# Exploring a minibinder's interface with a beta-ketoacyl synthase domain protein

The target is a beta-ketoacyl synthase N-terminal domain-containing protein from unclassified Bacteroidota.

Target sequence: MINIDIQKRVEINKNTILVNGIESFSYTENNDFNLFIKSIYKSLNINYPKFYKMSNLCKLGFIASEVLLKDINLTSIDKNKVGVILSNFSSSLQIDIEYQNTIKNIPSPGVFVYTLPNIITGEICIRNGFRGEELFLIQKNFNKEFIFNYVENLFIEGNTTLCISGWVEFDSLGIYHADLYLLKKITLK

Starting binder sequence: SKELEELKELARQMKEAIKTGKATLEIAAFYMKKMSKLLLKIGDKMEAFKVFREANKAYKAFR

Structure prediction before any mutation:
């Protein structure tokens, strides 16, 4: 049977990064997210100018993925088989806001601005050349067990051998949390 | 469930609109947003995730 191996876990909240549960970075000068996330970008020596134009939510997901993939050897990986599956709840509120604005201001109910949160998964895929499964889900809570079962099913299908999956949240109060896993397919002998 | 059948119908409608050339990017995005909200209401059910996954594939191929 196919099993999942957790290669790495990255958590980001409260100006702190944990890698596999161990603090790897903390920004204690103030609680400004923009200063925090930029300091990580610089410390990782990233050269991706589009970063500065990303939303805070997208910056969070992008940086979490960079930390997650740091020191991971991707040279032997088939990038057509690398998936990115992320979720949050705040995108539900964004859709509600857009729907209410459409009702008030647009004569045709079928026209909405395209603002799906798949921009986060898209930037991660573009940055890394990943061309596998790309999915962003709106969920009430991060349900790790359910998502891991879903990724296991992808591994069984045979079209995915490595997957970034987890939770990326930045709410309207500025409270944020990223919890990302790098999951690898293992074939038991 | 009633919500799962609604999700399937939305996916079918979006694919049909794409196939017949009646979809614009805005129309397809509307379907995806509505399905996303419905999936949230259904909760963590594997069959619903599979329906949404296939709809998402059609959407990405279209855009």
């Amino acid at each position: 049977m196919i099993n999942i191996d957790i290669q790495k876990r990255v958590e980001i909240n409260k100006n702190t990064i944990l890698v596999n549960g161990i603090e790897s970075f903390s920004y204690t000068e103030n609680n400004d997210f923009n200063l925090f996330i930029k300091s990580i970008y610089k410390s990782l020596n990233i050269n991706y100018p589009k970063f500065y134009k990303m939303s805070n939510l997208c910056k969070l997901g992008f940086i979490a993925s960079e930390v997650l993939l740091k020191d991971i050897n991707l040279t032997s990986i088939d990038k057509n088989k690398v998936g990115v599956i992320l979720s949050n709840f705040s995108s539900s509120l964004q859709i509600d806001i857009e729907y209410q604005n459409t009702i008030k201001n647009i004569p045709s109910p079928g026209v909405f601005v395209y603002t799906l949160p798949n921009i986060i998964t898209g930037e991660i895929c573009i940055r890394n050349g990943f061309r596998g499964e790309e999915l962003f889900l709106i969920q009430k809570n991060f349900n790790k067990e359910f998502i891991f079962n879903y990724v296991e099913n992808l591994f069984i299908e045979g079209n995915t051998t490595l997957c970034i999956s987890g939770w990326v949240e930045f709410d309207s109060l500025g409270i944020y949390h990223a919890d990302l896993y790098l999951l690898k397919k293992i074939t038991l002998k | 469930s009633k919500e799962l059948e609604e999700l399937k119908e939305l996916a079918r409608q979006m694919k049909e609109a794409i196939k017949t050339g009646k979809a614009t990017l805005e129309i397809a995005a509307f379907y995806m947003k509505k399905m996303s909200k419905l999936l949230l209401k259904i909760g963590d059910k594997m069959e619903a995730f599979k329906v949404f996954r296939e709809a998402n594939k059609a959407y990405k191929a279209f855009r």

All structures and binding changes described here are computed predictions, not laboratory observations.

## Step 1: F30W/K33A

Q: Would you expect the binder mutations F30W/K33A to destabilise the complex?

A: Yes, it is predicted to be greatly destabilised. On the binder's second helix, F30 rests against target F112, while K33 touches target I95 and forms a salt bridge with E98. The variant has no reliable placement on the target. Either the larger ring or the lost charge could be responsible. The starting design remains the baseline.

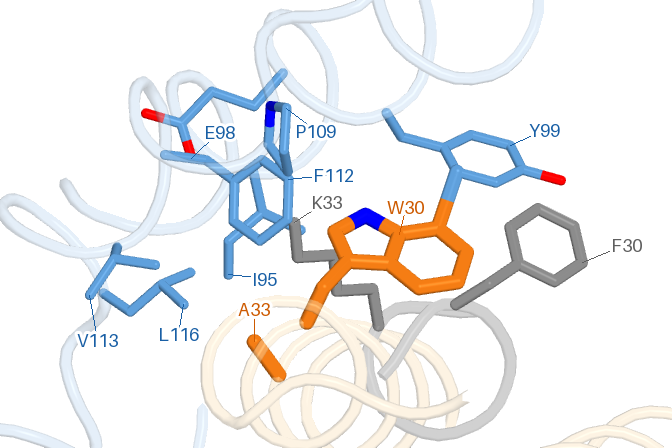
F30W/K33A, with old side chains in gray, new ones in orange and target residues, including I95, E98 and F112, in blue. The close-ups each come from a single predicted structure, whose polar contacts are dashed; the description keeps to bonds found in a majority of the models.

## Step 2: R53A/Y59D

Q: Would R53A/Y59D hurt the binder's grip on the target?

A: Yes, predicted binding weakens sharply. On the third helix, binder R53 pairs with target E133 and E157 and touches L154, while binder Y59 grazes target L116 and N118. Alanine cannot make salt bridges, and aspartate brings charge near a leucine. Either might explain why no convincing complex emerges. The baseline stands.

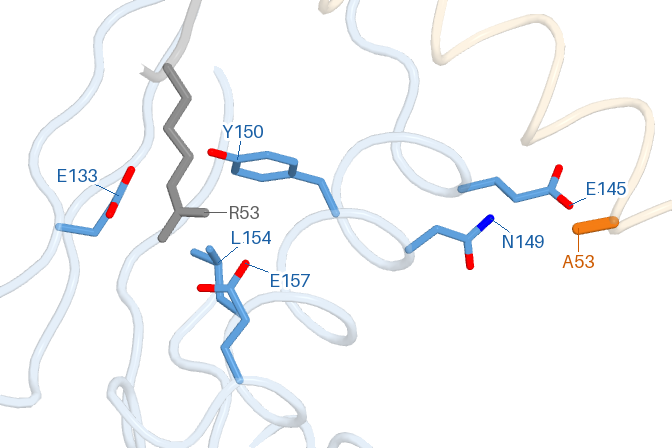
R53A laid onto the earlier pose, with target E133, L154 and E157.

## Step 3: F49I/K60R

Q: What is your call on F49I/K60R: keep, cut, or indifferent?

A: Keep; predicted binding improves. Binder I49 occupies the same hydrophobic patch as the phenylalanine, formed by target L137, F146 and Y150. Binder R60 retains the salt bridge to target E134 and adds a hydrogen bond to the backbone of G132. Arginine's broader, donor-rich tip may help, though neither mutation is tested alone. Both enter the baseline.

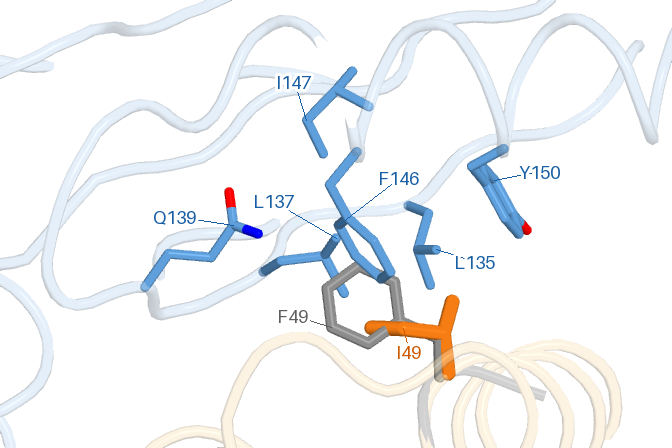
F49I among target L137, F146 and Y150.

## Step 4: K33I/I49Q

Q: If K33I/I49Q went into the binder, would the complex be more or less stable?

A: Much less stable, by prediction. In the baseline, binder K33 lies against target I95, F112 and L116 and pairs with E98. Isoleucine removes that charge, while binder Q49 offers a polar amide to a hydrophobic patch. Both plausibly contribute to the lack of a dependable pose, and neither is kept.

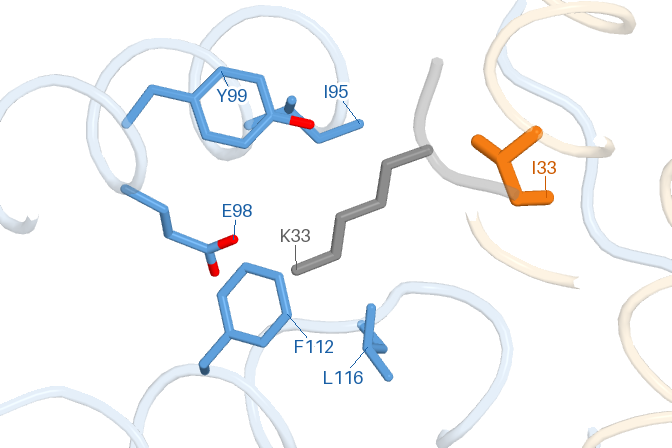
K33I laid onto the earlier pose, with target I95, E98, F112 and L116.

## Step 5: K33N/D44Q

Q: Is K33N/D44Q predicted to be an improvement on the baseline?

A: No, it is a large predicted setback and is dropped. Binder N33 hydrogen-bonds to target D96 instead of pairing with E98. In the binder's loop, Q44 trades the aspartate's hydrogen bonds with target Q139 and N143 for bonds to N149 and the F146 backbone. The binder shifts and its L40 leaves target F89, suggesting that the new bonds come at the cost of the overall fit.

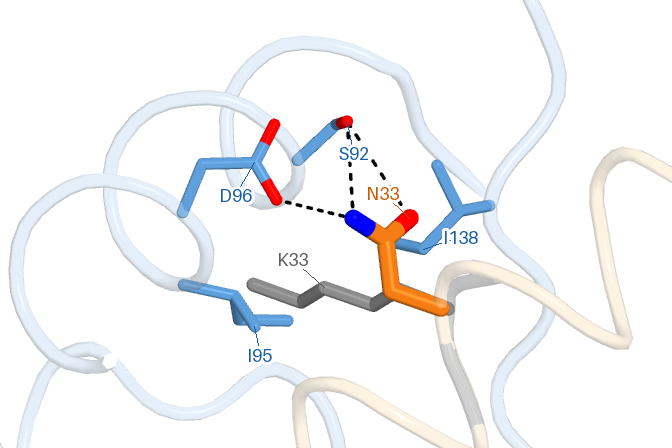
K33N with target I95, D96 and I138, the old binder laid onto the new pose.

## Step 6: A29T/D44M

Q: Would you expect A29T/D44M to destabilise the complex?

A: Yes, the modelled complex is far less stable. Binder A29 only brushes target F112 and L116, whereas binder D44 hydrogen-bonds to target Q139 and N143. Methionine is poorly suited to those bonds, but the variant's position is too uncertain to confirm a cause. The baseline is unchanged.

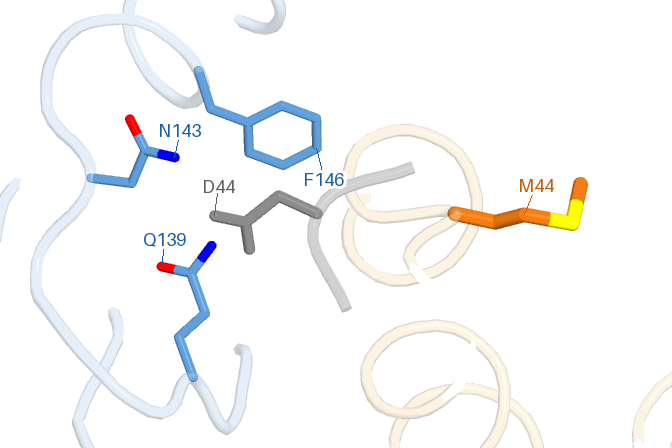
D44M laid onto the earlier pose, with target Q139, N143 and F146.

## Step 7: L40F/D44E

Q: Would L40F/D44E loosen the binder's hold on the target?

A: Yes, binding is predicted to be much weaker. Binder L40 nestles among target F89, I138, Q139 and K140, where a rigid ring may not fit. Binder E44 keeps the aspartate's charge with a longer reach. No trustworthy pose shows which change matters, and the pair is set aside.

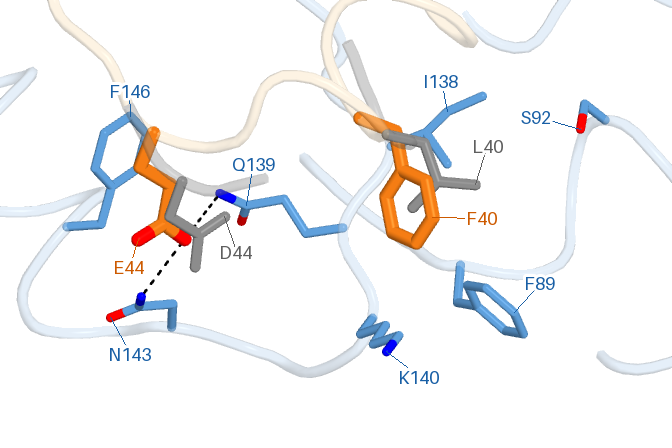
L40F/D44E with target F89, I138, K140 and N143.

## Step 8: F52Q/N56T

Q: How would you call F52Q/N56T: keep, cut, or indifferent?

A: Cut; computed binding worsens greatly. Binder F52 covers target L135 and L137, and binder N56 touches target L135 and hydrogen-bonds to the E134 backbone. Glutamine is less hydrophobic, and threonine may be too short for that bond. The variant finds no clear placement, perhaps because it matches this target strand poorly.

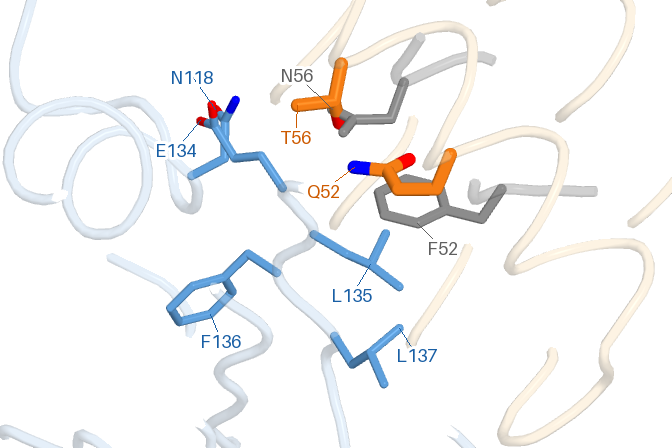
F52Q/N56T beside target E134, L135 and L137.

## Step 9: A29Y/F30W

Q: With A29Y/F30W in the binder, would the complex be more or less stable?

A: Far less stable in the prediction, so the baseline stays. Binder Y29 reaches target L116 and P117, but binder W30 has no lasting contact, whereas F30 touches target Y99 in the baseline. Binder K37 also loses its bond to the target S92 backbone. Adjacent bulky rings may be hard to accommodate, though these contacts hardly explain so large a drop.

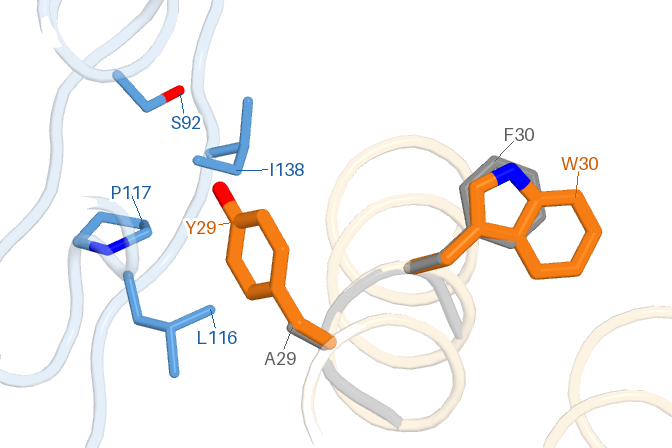
A29Y/F30W with target L116 and P117, the old binder laid onto the new pose.

## Step 10: K37Q/M46E

Q: Could you tell me whether K37Q/M46E is predicted to improve on the baseline?

A: No, it is predicted to be much worse and is discarded. Binder K37 bonds to target S92 and pairs with D96, while its replacement merely skims target I138. Binder M46 lies on target F146, N149 and Y150, where glutamate makes no steady contact. The pose moves, and a negative charge probably suits that aromatic surface poorly.

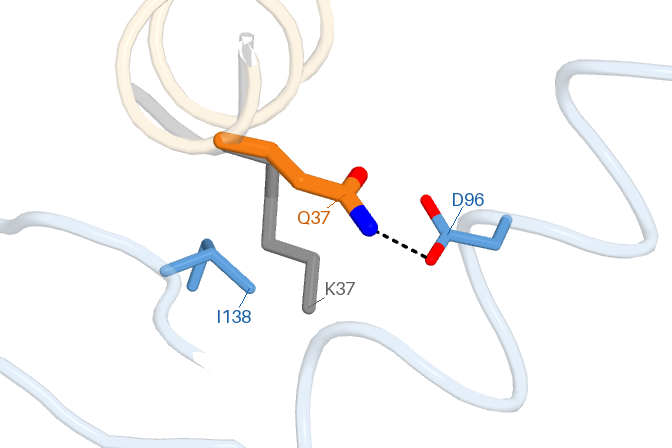
K37Q with target D96 and I138, the old binder laid onto the new pose.

## Step 11: K37I/L39W/I49V/R53K

Q: Would you expect K37I/L39W/I49V/R53K to destabilise the complex?

A: Yes, severe destabilisation is predicted. In the binder, I37 cannot pair with target D96, W39 adds bulk near target L137, V49 offers less hydrophobic surface, and K53 has less reach toward target E133 and E157. With no reliable structure, these effects cannot be separated. None is carried forward.

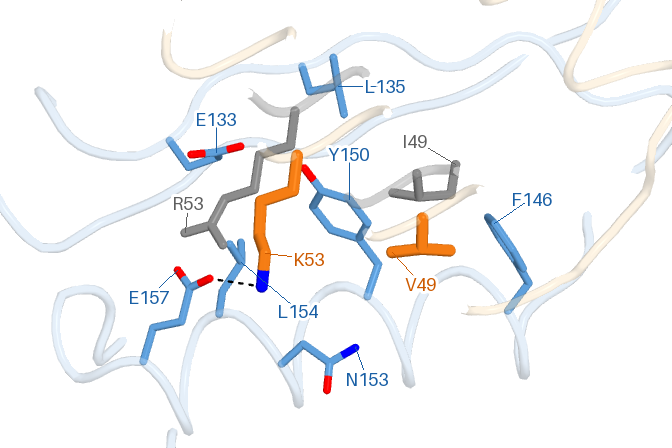
I49V/R53K with target E133, F146, Y150 and E157.

## Step 12: A11L/S36E/D44E/Y59L

Q: Would A11L/S36E/D44E/Y59L hurt the binder's grip?

A: No, it is predicted to improve it, and becomes the baseline. Binder E36 keeps the serine's contact with target I138, adds P117 and hydrogen-bonds to S91, plausibly through its greater length. Binder E44 holds target N143 and F146 but loses Q139. Binder L59 settles against target L116, while binder L11 makes no steady target contact.

Binder A29 and M32 also gain contact with target L116, and binder K33 leaves target I95 and E98 for S92. No single mutation earns the credit, but the tolerance of D44E here casts suspicion on L40F in step 7.

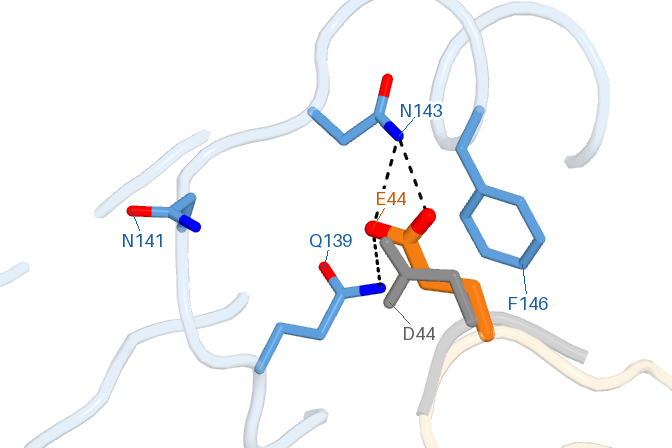
D44E with target Q139, N143 and F146.

## Step 13: A29I/L59Y

Q: What is the call on A29I/L59Y: keep, cut, or indifferent?

A: Keep; modelled binding improves. Binder I29 presents more hydrophobic surface than alanine to target F112 and L116, and the restored binder Y59 touches target N118 as well as L116. Binder L25 gains target P109, although some hydrogen bonds elsewhere disappear. Fuller coverage of this hydrophobic region may explain the gain. Both mutations join the baseline.

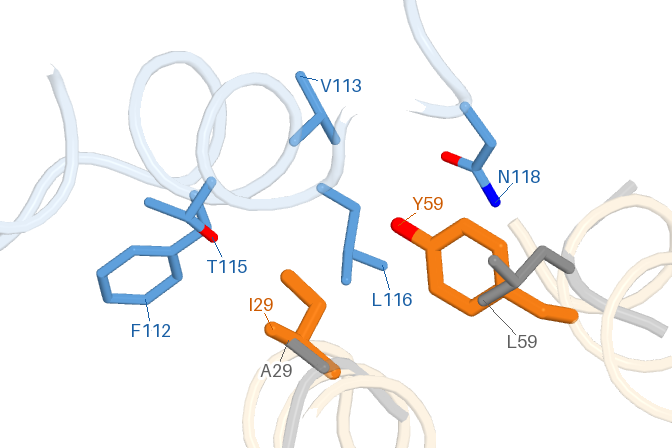
A29I/L59Y with target F112, L116 and N118.

## Step 14: K33N/E44V

Q: If K33N/E44V went in, would the complex be more or less stable?

A: Much less stable, as modelled. Binder K33 now pairs with target D96 and bonds to the T115 backbone, whereas asparagine makes no lasting contact. Binder V44 touches target F146 and N149 but loses the bond to N143. The binder moves, taking its I29 and M32 off target L116, so those polar links may help position it. The baseline holds.

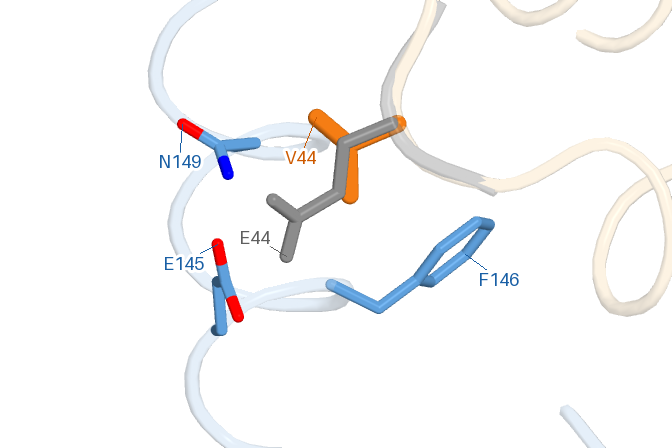
E44V with target F146 and N149, the old binder laid onto the new pose.

## Step 15: K33M/L40P/R53F/R63K

Q: Is K33M/L40P/R53F/R63K predicted to be an improvement on the baseline?

A: No, it is predicted to fall far behind and is dropped. The binder loses the charges that pair with target D96 and E133, and its P40 risks distorting the second helix. Its terminal R63, which touches target V113, also changes. No credible pose emerges to distinguish these possible causes.

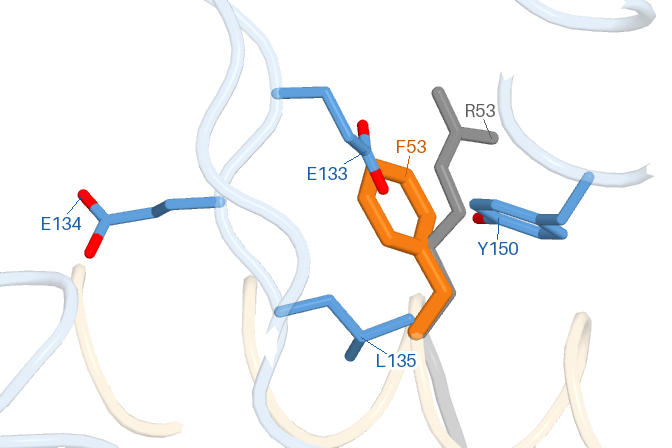
R53F laid onto the earlier pose, with target E133, L135 and Y150.

## Step 16: I29M/E36K/L39V/R60K

Q: Would you expect I29M/E36K/L39V/R60K to destabilise the complex?

A: Yes, predicted stability falls steeply. Binder M29 keeps target F112 but loses L116, and binder K36 bonds to target N118 instead of S91. The shorter binder V39 loses target L137, and binder K60 no longer forms a salt bridge with target E134. These losses probably add up. The baseline is retained.

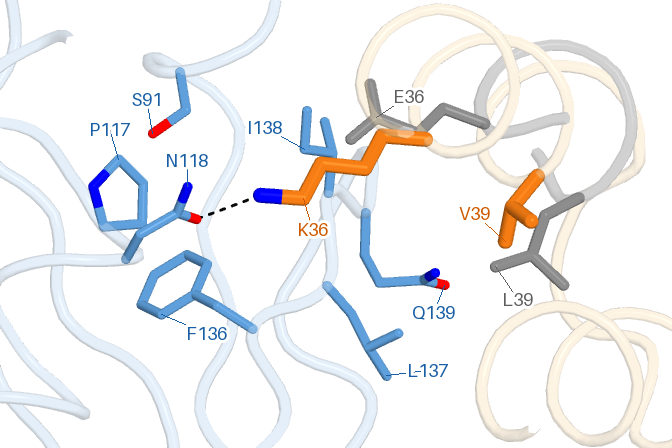
E36K/L39V with target S91, N118, L137 and I138.

## Step 17: E36N/L39Y/I49M/F52Y

Q: Would E36N/L39Y/I49M/F52Y hurt the binder's grip?

A: Yes, binding is expected to weaken greatly, so none is kept. Binder L39, I49 and F52 all meet target L137, and changing them together may crowd that cluster or bury hydroxyl groups. Binder N36 may also fall short of target S91. Without a dependable pose, these explanations remain tentative.

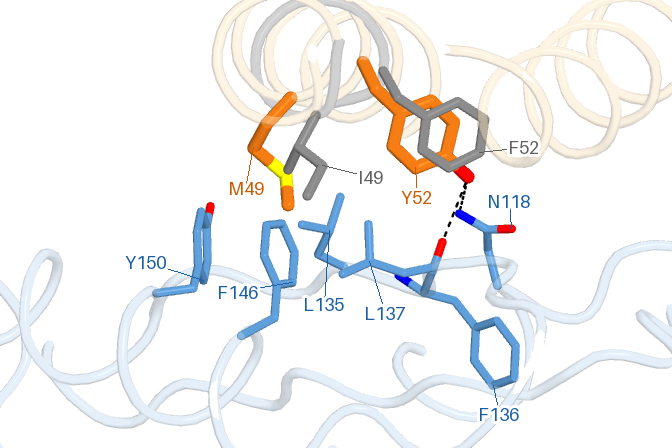
I49M/F52Y with target L135, L137, F146 and Y150.

## The resulting design

The best design comes from step 13. It carries A11L/A29I/S36E/D44E/F49I/K60R, has a confidently modelled interface, and is predicted to bind far better than the start.

Final sequence: SKELEELKELLRQMKEAIKTGKATLEIAIFYMKKMEKLLLKIGEKMEAIKVFREANKAYRAFR

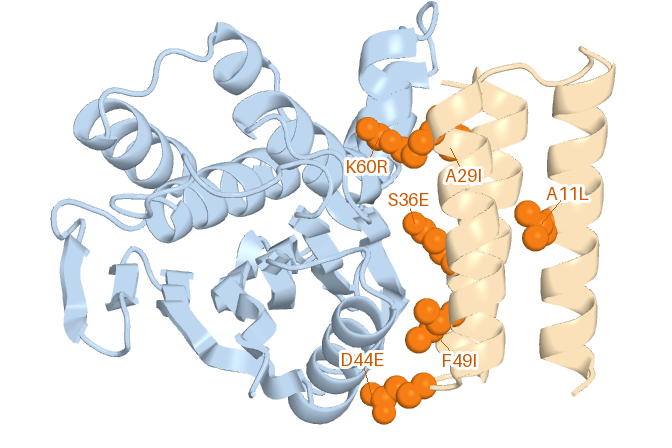
The whole final complex, with the target pale blue, the binder pale orange and side chains that differ from the start as orange spheres.

## What this target wants from a binder

Because mutations always come in groups here, preferences at single positions are inferences.

The predictions favor a hydrophobic centre. Binder L39, M46, I49 and F52 cover target L135, L137, F146 and Y150, while binder L40 fits against target F89 and I138. Binder L25, I29, M32 and Y59 cover another patch around target P109, F112 and L116.

Around these patches, they favor well-matched polar groups. Positive binder K33, R53 and R60 face target D96, E133 and E134, respectively. Binder E36 and E44 hydrogen-bond to target S91 and N143, and binder N56 to target N118 and the E134 backbone.

The predictions disfavor variants with polar replacements at binder positions 46, 49 and 52, tryptophan at 30, aromatic rings at 29, 39 or 40, proline at 40, or a hydrophobic residue at 44. Every variant that replaces binder K33, K37 or R53 also fares much worse. They favor keeping those charges while extending the packing with moderately sized side chains.